# Tuning a nanobody against a Chloroflexota hydroxylase

The target was a hydroxylase from Chloroflexota, or possibly one domain of it, and the binder was a nanobody of 121 residues. All structures and outcomes here were predicted computationally, and none was tested in the lab.

Target sequence: MTNERSLDEKLLEEGADWIAEMVSEELGGFIPSELCDLVMQAELKIRTETGDLLMDHDSMAERIMEIFIADPEVPTQDGAVSAFIVREILHWEDEFRSMAGHPRRVRG

Starting nanobody: EVQLVESGGGLVQAGGSLRLSCAASGFEVRSRQMDWYRQAPGKQRVVVASIKRSGRKRYSNSVKGRFTISRDNAKNTVYLQMNSLKPEDTAVYYCAAYKLNIANIKIKRYWGQGTQVTVSS

Folding the sequences together gives this model.
């Protein structure tokens, strides 16, 4: 019998709606849960591939934005997806993890 | 294939009402955030209302209290009820949704063709 999805995968699944609401309230904006899902999945991939589980939010946002900017279908031009929004999603992900009893350290 | 088709626009006097519809195909509206945008002449397209997949609604300050977003999951349709219309609400209104490809780390925003709303003074 294979293991169930990791705690991080369950956390991503449960938290995206909450994070989207928190970021939307903070910025007065309309951040979709789908973007939060995608940012958290990209973050997990980057931490896994680099082995840098402590990567700071600014560096993570830069790497994620490099992926998004390289794809012309991602709506970065009108500010719907930006480095600032990605950093806010990462911040609220950490808040969600803390509330759920699964805090994570990041540098800085 | 994702498709969004807006309808219900037209000419209306200031103070009047219109209801816009956005018929979706290729996905279920209940499973996605659905947005209404508008684009006034010479201006950028801006969001005015959204309904999250949870059902929670948000509005821009310019339309709050006057516009209501809703959805009918059985008809796979999103609505924008616009009341107390003002000349500054004149714009092409667009419905939008997002599609994910998690495996390839992609997100795409889809638009409808738009529907013209013109509010005369």
């Amino acid at each position: 019998m294979t293991n169930e999805r990791s705690l991080d995968e369950k956390l991503l699944e449960e938290g995206a709606d909450w994070i989207a609401e928190m970021v939307s309230e903070e910025l007065g904006g309309f951040i979709p849960s789908e973007l939060c899902d995608l940012v958290m999945q990209a973050e997990l991939k980057i931490r896994t591939e680099t082995g840098d589980l402590l990567m700071d939010h600014d560096s993570m946002a830069e790497r994620i934005m490099e992926i998004f900017i390289a794809d012309p279908e991602v709506p970065t031009q009108d500010g719907a997806v930006s480095a600032f929004i990605v950093r806010e999603i990462l911040h609220w992900e950490d808040e969600f993890r803390s509330m759920a009893g699964h805090p994570r350290r990041v540098r800085g | 294939e994702v498709q969004l088709v807006e309808s219900g626009g037209g000419l209306v006097q200031a103070g009047g009402s219109l209801r816009l519809s956005c018929a979706a195909s290729g996905f279920e509206v209940r499973s996605r955030q659905m947005d209404w945008y508008r684009q006034a002449p010479g201006k950028q397209r801006v969001v005015v209302a959204s309904i999250k997949r949870s059902g929670r609604k948000r509005y821009s300050n310019s339309v709050k209290g006057r516009f209501t977003i809703s959805r009918d999951n059985a008809k796979n349709t999103v609505y924008l009820q616009m009341n107390s219309l003002k000349p500054e609400d004149t714009a092409v209104y667009y419905c939008a949704a997002y599609k994910l490809n998690i495996a390839n780390i992609k997100i795409k925003r889809y638009w409808g063709q738009g529907t013209q709303v013109t509010v005369s003074s």

Residues are numbered sequentially along each chain, not by an antibody scheme. The starting design sat against an acidic, largely helical surface. From CDR2, R53 formed salt bridges with target D17 and D37, while R58 hydrogen-bonded to the backbone of target S24 and G29. Q33 in CDR1 and V47 in the framework rested on target P32 and F30, respectively. CDR3 laid L100, I105 and I107 around target L38, and its basic residues paired with target D71, E73 and D78. Each step modified the incumbent, the best design up to that point.

1. S54->N in CDR2 was predicted to improve binding. The serine had no steady contact, whereas the asparagine reached target D17, so a slightly longer polar side chain probably suited this spot. The new design became the incumbent.

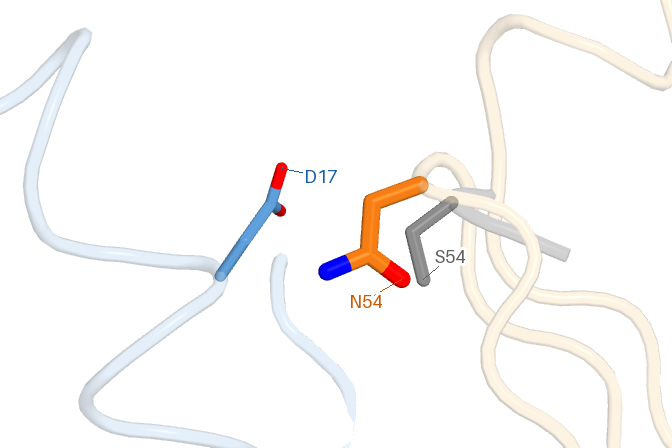
S54->N beside target D17, with the old side chain in gray, the new one in orange and the target in blue. These views use one predicted model apiece and draw its polar contacts as dashes; only those that persist from model to model count as bonds in the text.

2. With L100->A in CDR3, predicted affinity increased. The leucine had pressed against target E34 and L38, which the alanine only grazed. Meanwhile, binder I102 gained contact with target D37 and binder I107 with V74, although other loop contacts were lost. Removing bulk may have let CDR3 settle more comfortably, and A100 was kept.

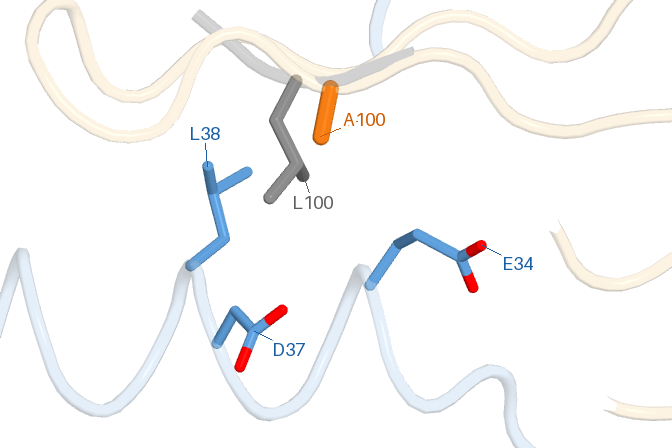
L100->A with target E34, D37 and L38.

3. R32->E in CDR1 had a negative predicted effect. The arginine had hardly touched target E34, but the glutamate put a negative charge close to that acid. Repulsion was the likely cost, and R32 stayed.

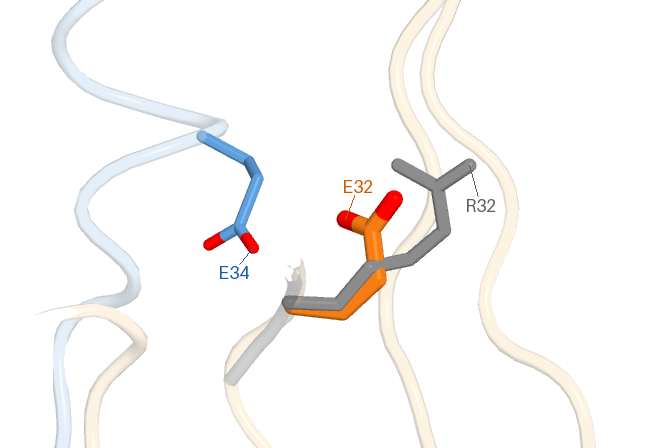
R32->E next to target E34.

4. For K52->Y + I102->L + R109->I, computed binding went up. In CDR2, Y52 gave up the lysine's hydrogen bond to the backbone of target I31 and lay against D17 and E21. In CDR3, L102 kept the isoleucine's contacts with target D37, L38 and Q41. I109 traded contact with target P75 and a salt bridge to D78 for a backbone hydrogen bond to E73. All three were carried forward, though this step alone could not divide the credit.

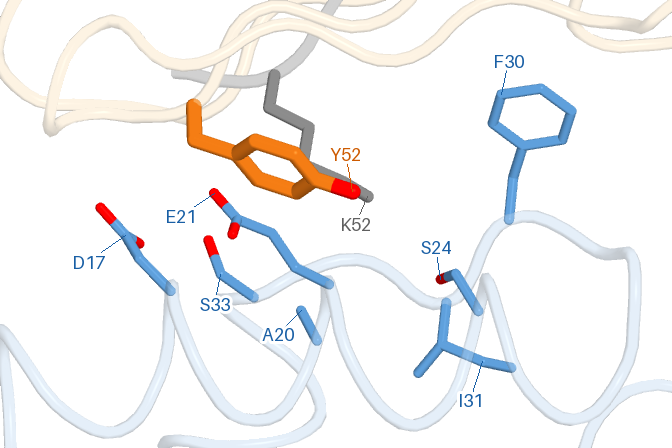
K52->Y among target residues including D17, E21 and I31.

5. The reversal Y52->K was predicted to impair binding. The lysine touched target A20 and E21 and recovered its bond to I31, but the ring's contact with target D17 disappeared, as did binder R53's backbone hydrogen bond to that residue. This isolated the tyrosine as a useful part of step 4, perhaps because its broad ring fitted along the helix. Y52 remained.

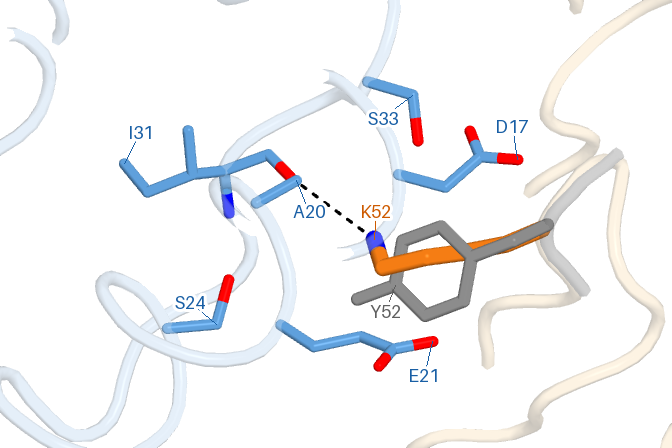
Y52->K with target D17, A20, E21 and I31 nearby.

6. I105->L in CDR3 left predicted affinity about the same. Both side chains met target Q41, A42 and I67, and the leucine also reached L38. This partly hydrophobic patch seemed to accept either shape, and the incumbent kept I105.

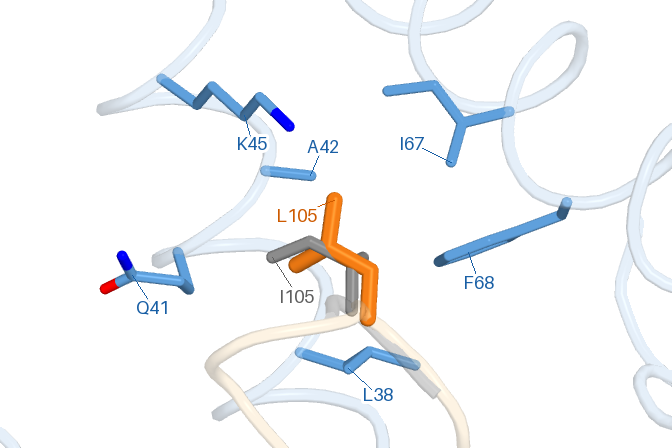
I105->L and the target surface around L38, Q41, A42 and I67.

7. After R58->N in CDR2, computed binding went down sharply. The arginine had hydrogen-bonded to the backbone of target S24 and G29, leaned on S24 and F30, and formed a salt bridge with E25. The asparagine kept only the F30 contact, presumably lacking the reach and charge for the rest. It was discarded.

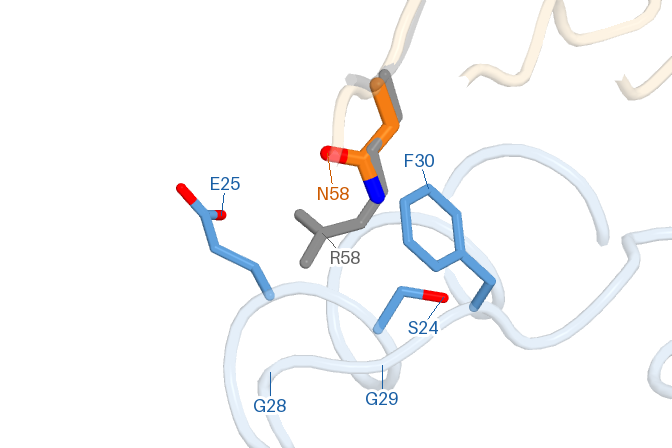
R58->N facing target S24, E25, G28, G29 and F30.

8. The Y52->H design was predicted to bind much more weakly. The histidine still touched target D17 and added a hydrogen bond to S33, but it lost E21. Binder R53 and N54 also lost their backbone hydrogen bonds to target D17, suggesting that the smaller ring supported the placement of CDR2 less well. The tyrosine was retained.

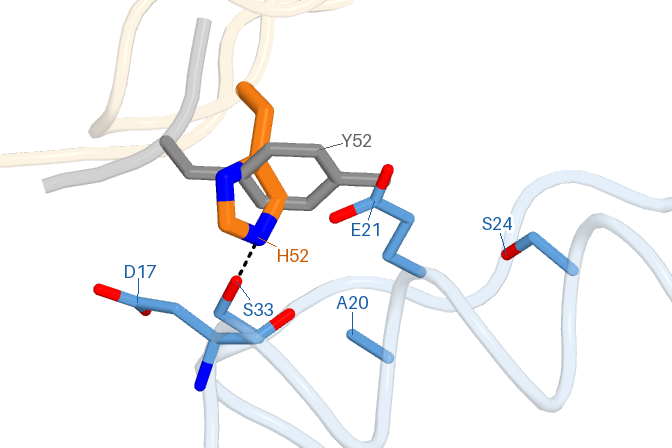
Y52->H near target D17, E21 and S33.

9. The predicted effect of I107->L in CDR3 was positive. The leucine preserved the contacts with target L38 and E73 and the backbone hydrogen bond to D71, while exchanging E34 for V74. A nonpolar neighbor in place of an acidic one plausibly suited this hydrophobic side chain. L107 joined the incumbent.

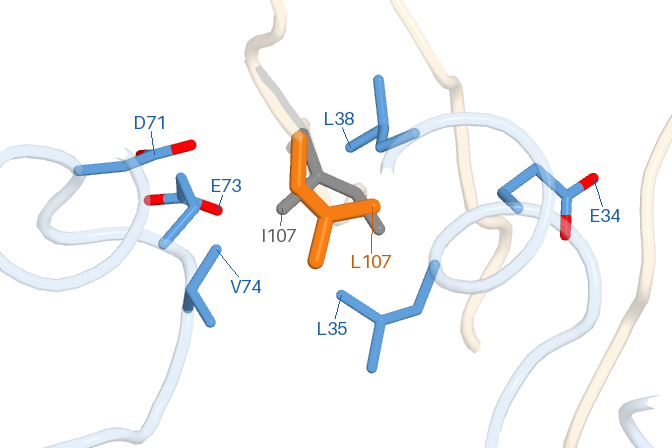
I107->L amid target E34, L38, D71, E73 and V74.

10. With Q33->V + Y52->F + K106->F, predicted affinity decreased greatly. V33 rested against target P32, S33 and E34 but lacked the glutamine's hydrogen bonds to S33. F52, without the tyrosine's hydroxyl, kept target E21 and added A20. F106 lay on target D71, which the lysine had by now only brushed. Losing polar groups on such a polar surface may have been costly, but no single replacement could be blamed. None was kept.

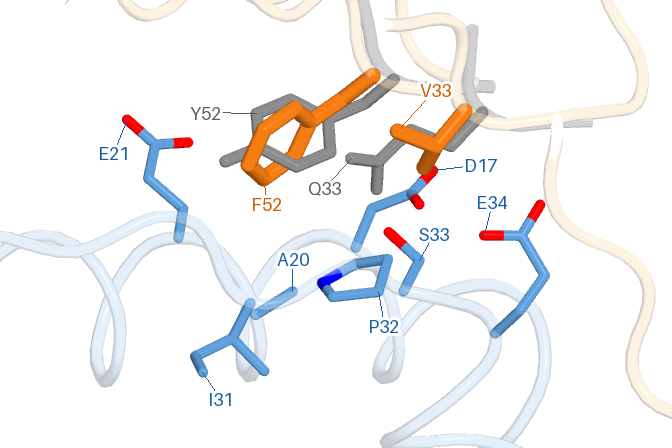
Q33->V + Y52->F with target A20, E21, P32, S33 and E34.

11. Restoring leucine with A100->L was predicted to impair binding severely. Like the alanine, it contacted target E34 and L38, and it added D37. However, binder L102 lost target D37, and binder L107 lost L38 and E73. The larger side chain apparently displaced its neighbors, so A100 stayed.

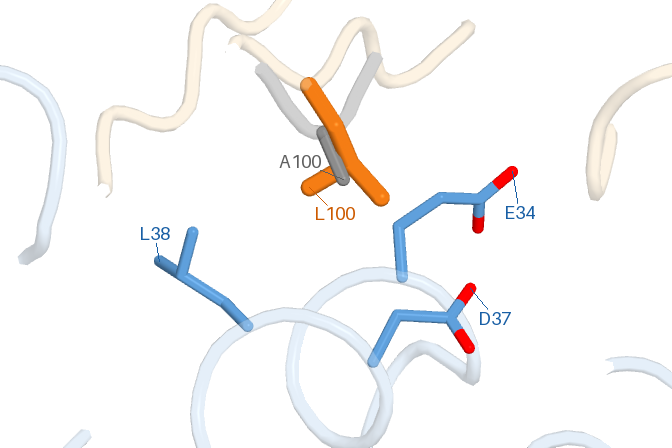
A100->L against target E34, D37 and L38.

12. A100->M brought computed binding down. The methionine touched target E34 and D37 rather than E34 and L38, and binder L107 lost target E73. Its flexibility may explain why it cost less than leucine, but both results pointed to limited room here. The incumbent was unchanged.

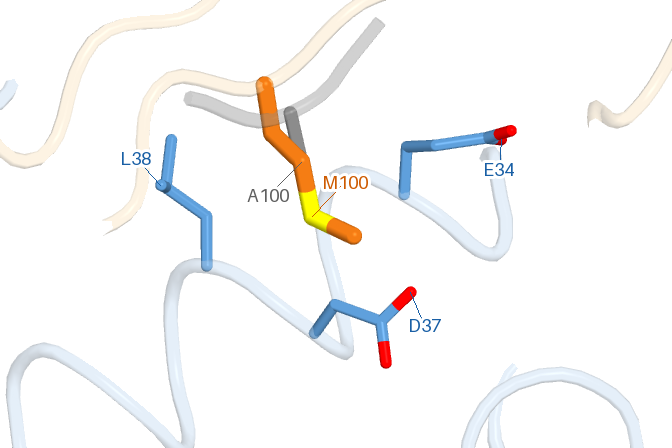
A100->M alongside target E34, D37 and L38.

13. S50->T in CDR2 made no appreciable difference to predicted binding. Serine and threonine both just skimmed target F30, so the extra methyl group seemed to have little to do. S50 was left in place.

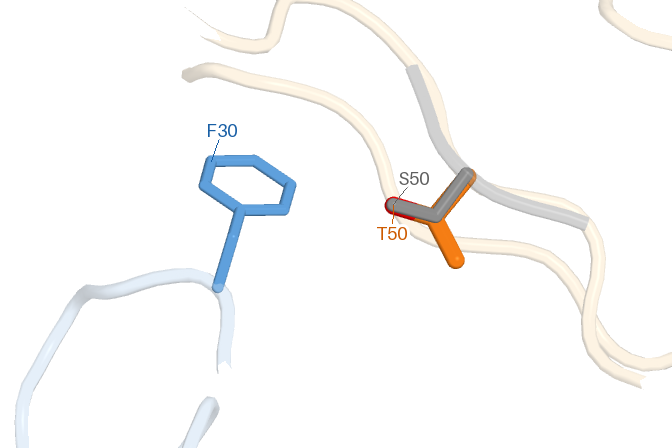
S50->T near target F30.

14. R32->N + A100->P + A103->G gave a design predicted to bind more weakly. N32 turned a glancing contact with target E34 into a hydrogen bond, P100 kept the alanine's contacts with target E34 and L38, and G103 made a backbone hydrogen bond to target K45 where there had been no steady contact. Elsewhere, binder R53, I105 and L107 lost target E13, L38 and E73, respectively. Proline and glycine may have altered the shape of CDR3, but the three effects could not be separated. The set was dropped.

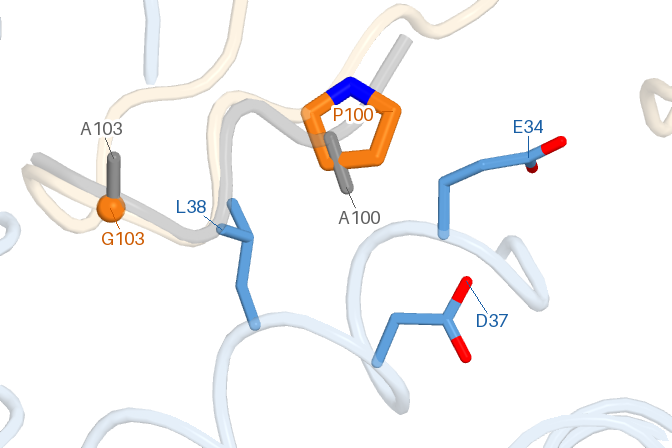
A100->P + A103->G with target E34, D37 and L38.

15. R53->E in CDR2 had a strongly negative predicted effect. The arginine had touched target E13 and formed salt bridges with D17 and D37. The glutamate lost these and placed a like charge near target D17, probably turning attraction into repulsion. R53 was retained.

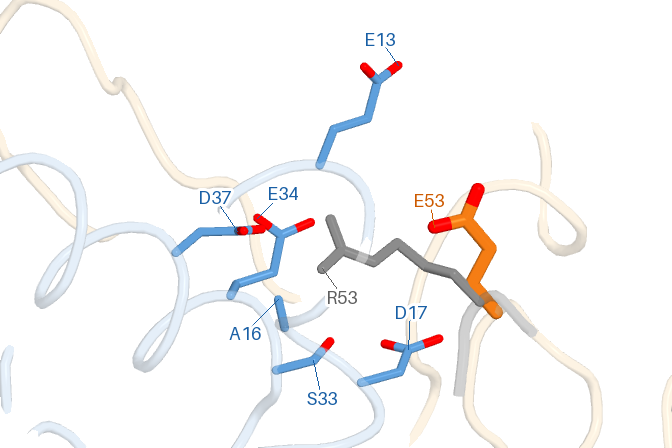
R53->E among target E13, D17 and D37.

16. Predicted affinity decreased steeply with S50->D + R53->A + Y98->L. The complex could not be modelled reliably, so the new contacts were unknown. The replacements removed the arginine that paired with target D17 and D37, took away the ring on target P32 and E34, and added an acid where serine had grazed target F30. Any of these could have contributed, and the incumbent stood.

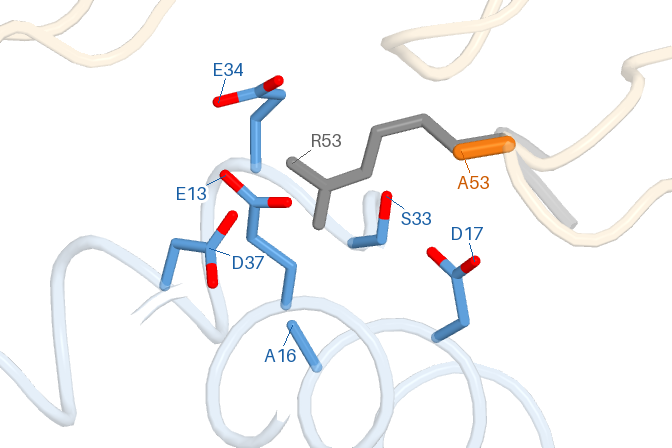
R53->A and the target region around E13, D17 and D37.

17. For Y52->L + R53->W + I109->Y, computed binding went down by a wide margin. The old residues had engaged target E21, the E13, D17 and D37 cluster, and E73, respectively, but the new design's placement was too uncertain to interpret. Loss of the arginine was a plausible cause given step 15, though it was not isolated here. All three were rejected.

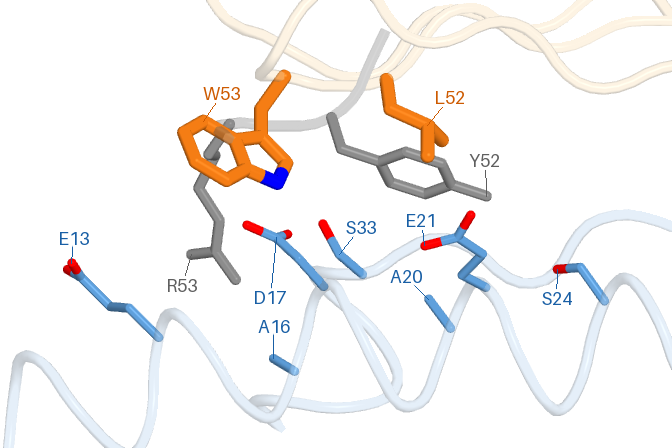
Y52->L + R53->W with target E13, D17, A20 and E21.

18. With R32->K, predicted affinity was essentially unchanged. The lysine, like the arginine, made only marginal contact with target E34. Together with step 3, this suggested that charge mattered more than exact shape at this edge of the interface. The incumbent kept R32.

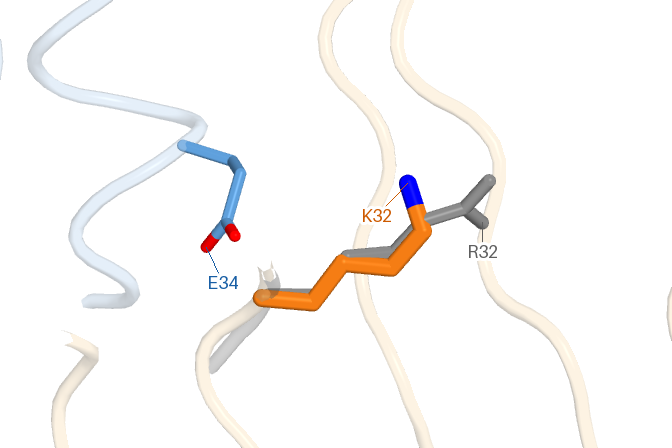
R32->K beside target E34.

The best design overall was the incumbent from step 9, carrying K52->Y + S54->N + L100->A + I102->L + I107->L + R109->I. It was predicted to bind far more tightly than the starting nanobody, and its interface was modelled with confidence.

Final nanobody: EVQLVESGGGLVQAGGSLRLSCAASGFEVRSRQMDWYRQAPGKQRVVVASIYRNGRKRYSNSVKGRFTISRDNAKNTVYLQMNSLKPEDTAVYYCAAYKANLANIKLKIYWGQGTQVTVSS

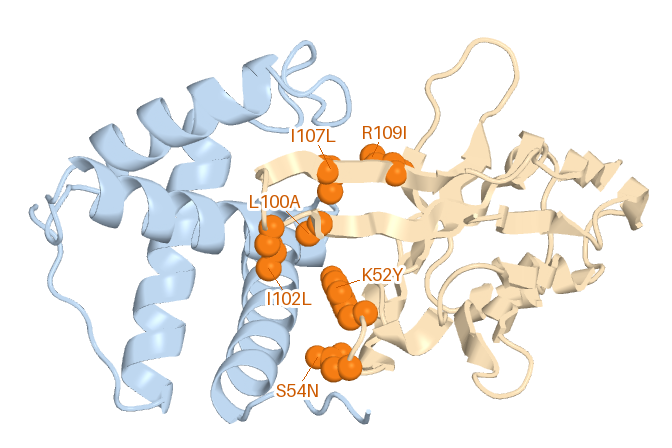
The whole final complex, with the target in pale blue, the binder in pale orange and the side chains that differ from the start as orange spheres.

On this target, the predictions favored a basic CDR2 facing the acidic helices. Binder R53, paired with target D17 and D37, and binder R58, reaching target S24, E25 and G29, were the clearest anchors. Beside them, tyrosine was preferred to lysine or histidine at position 52, and asparagine to serine at 54. Binder Q33 and Y98 covered target P32 to E34, although neither was varied alone.

In CDR3, the predictions favored well-fitted nonpolar side chains around target L38: a small alanine at binder position 100, leucine at 107, and either isoleucine or leucine at 105. L102 and I109 were compatible with this arrangement, but their individual value was not established. The predictions argued against bulk at 100, acids at 32 or 53, and giving up either anchoring arginine. Extra contacts at one position were a poor guide when neighboring residues lost theirs.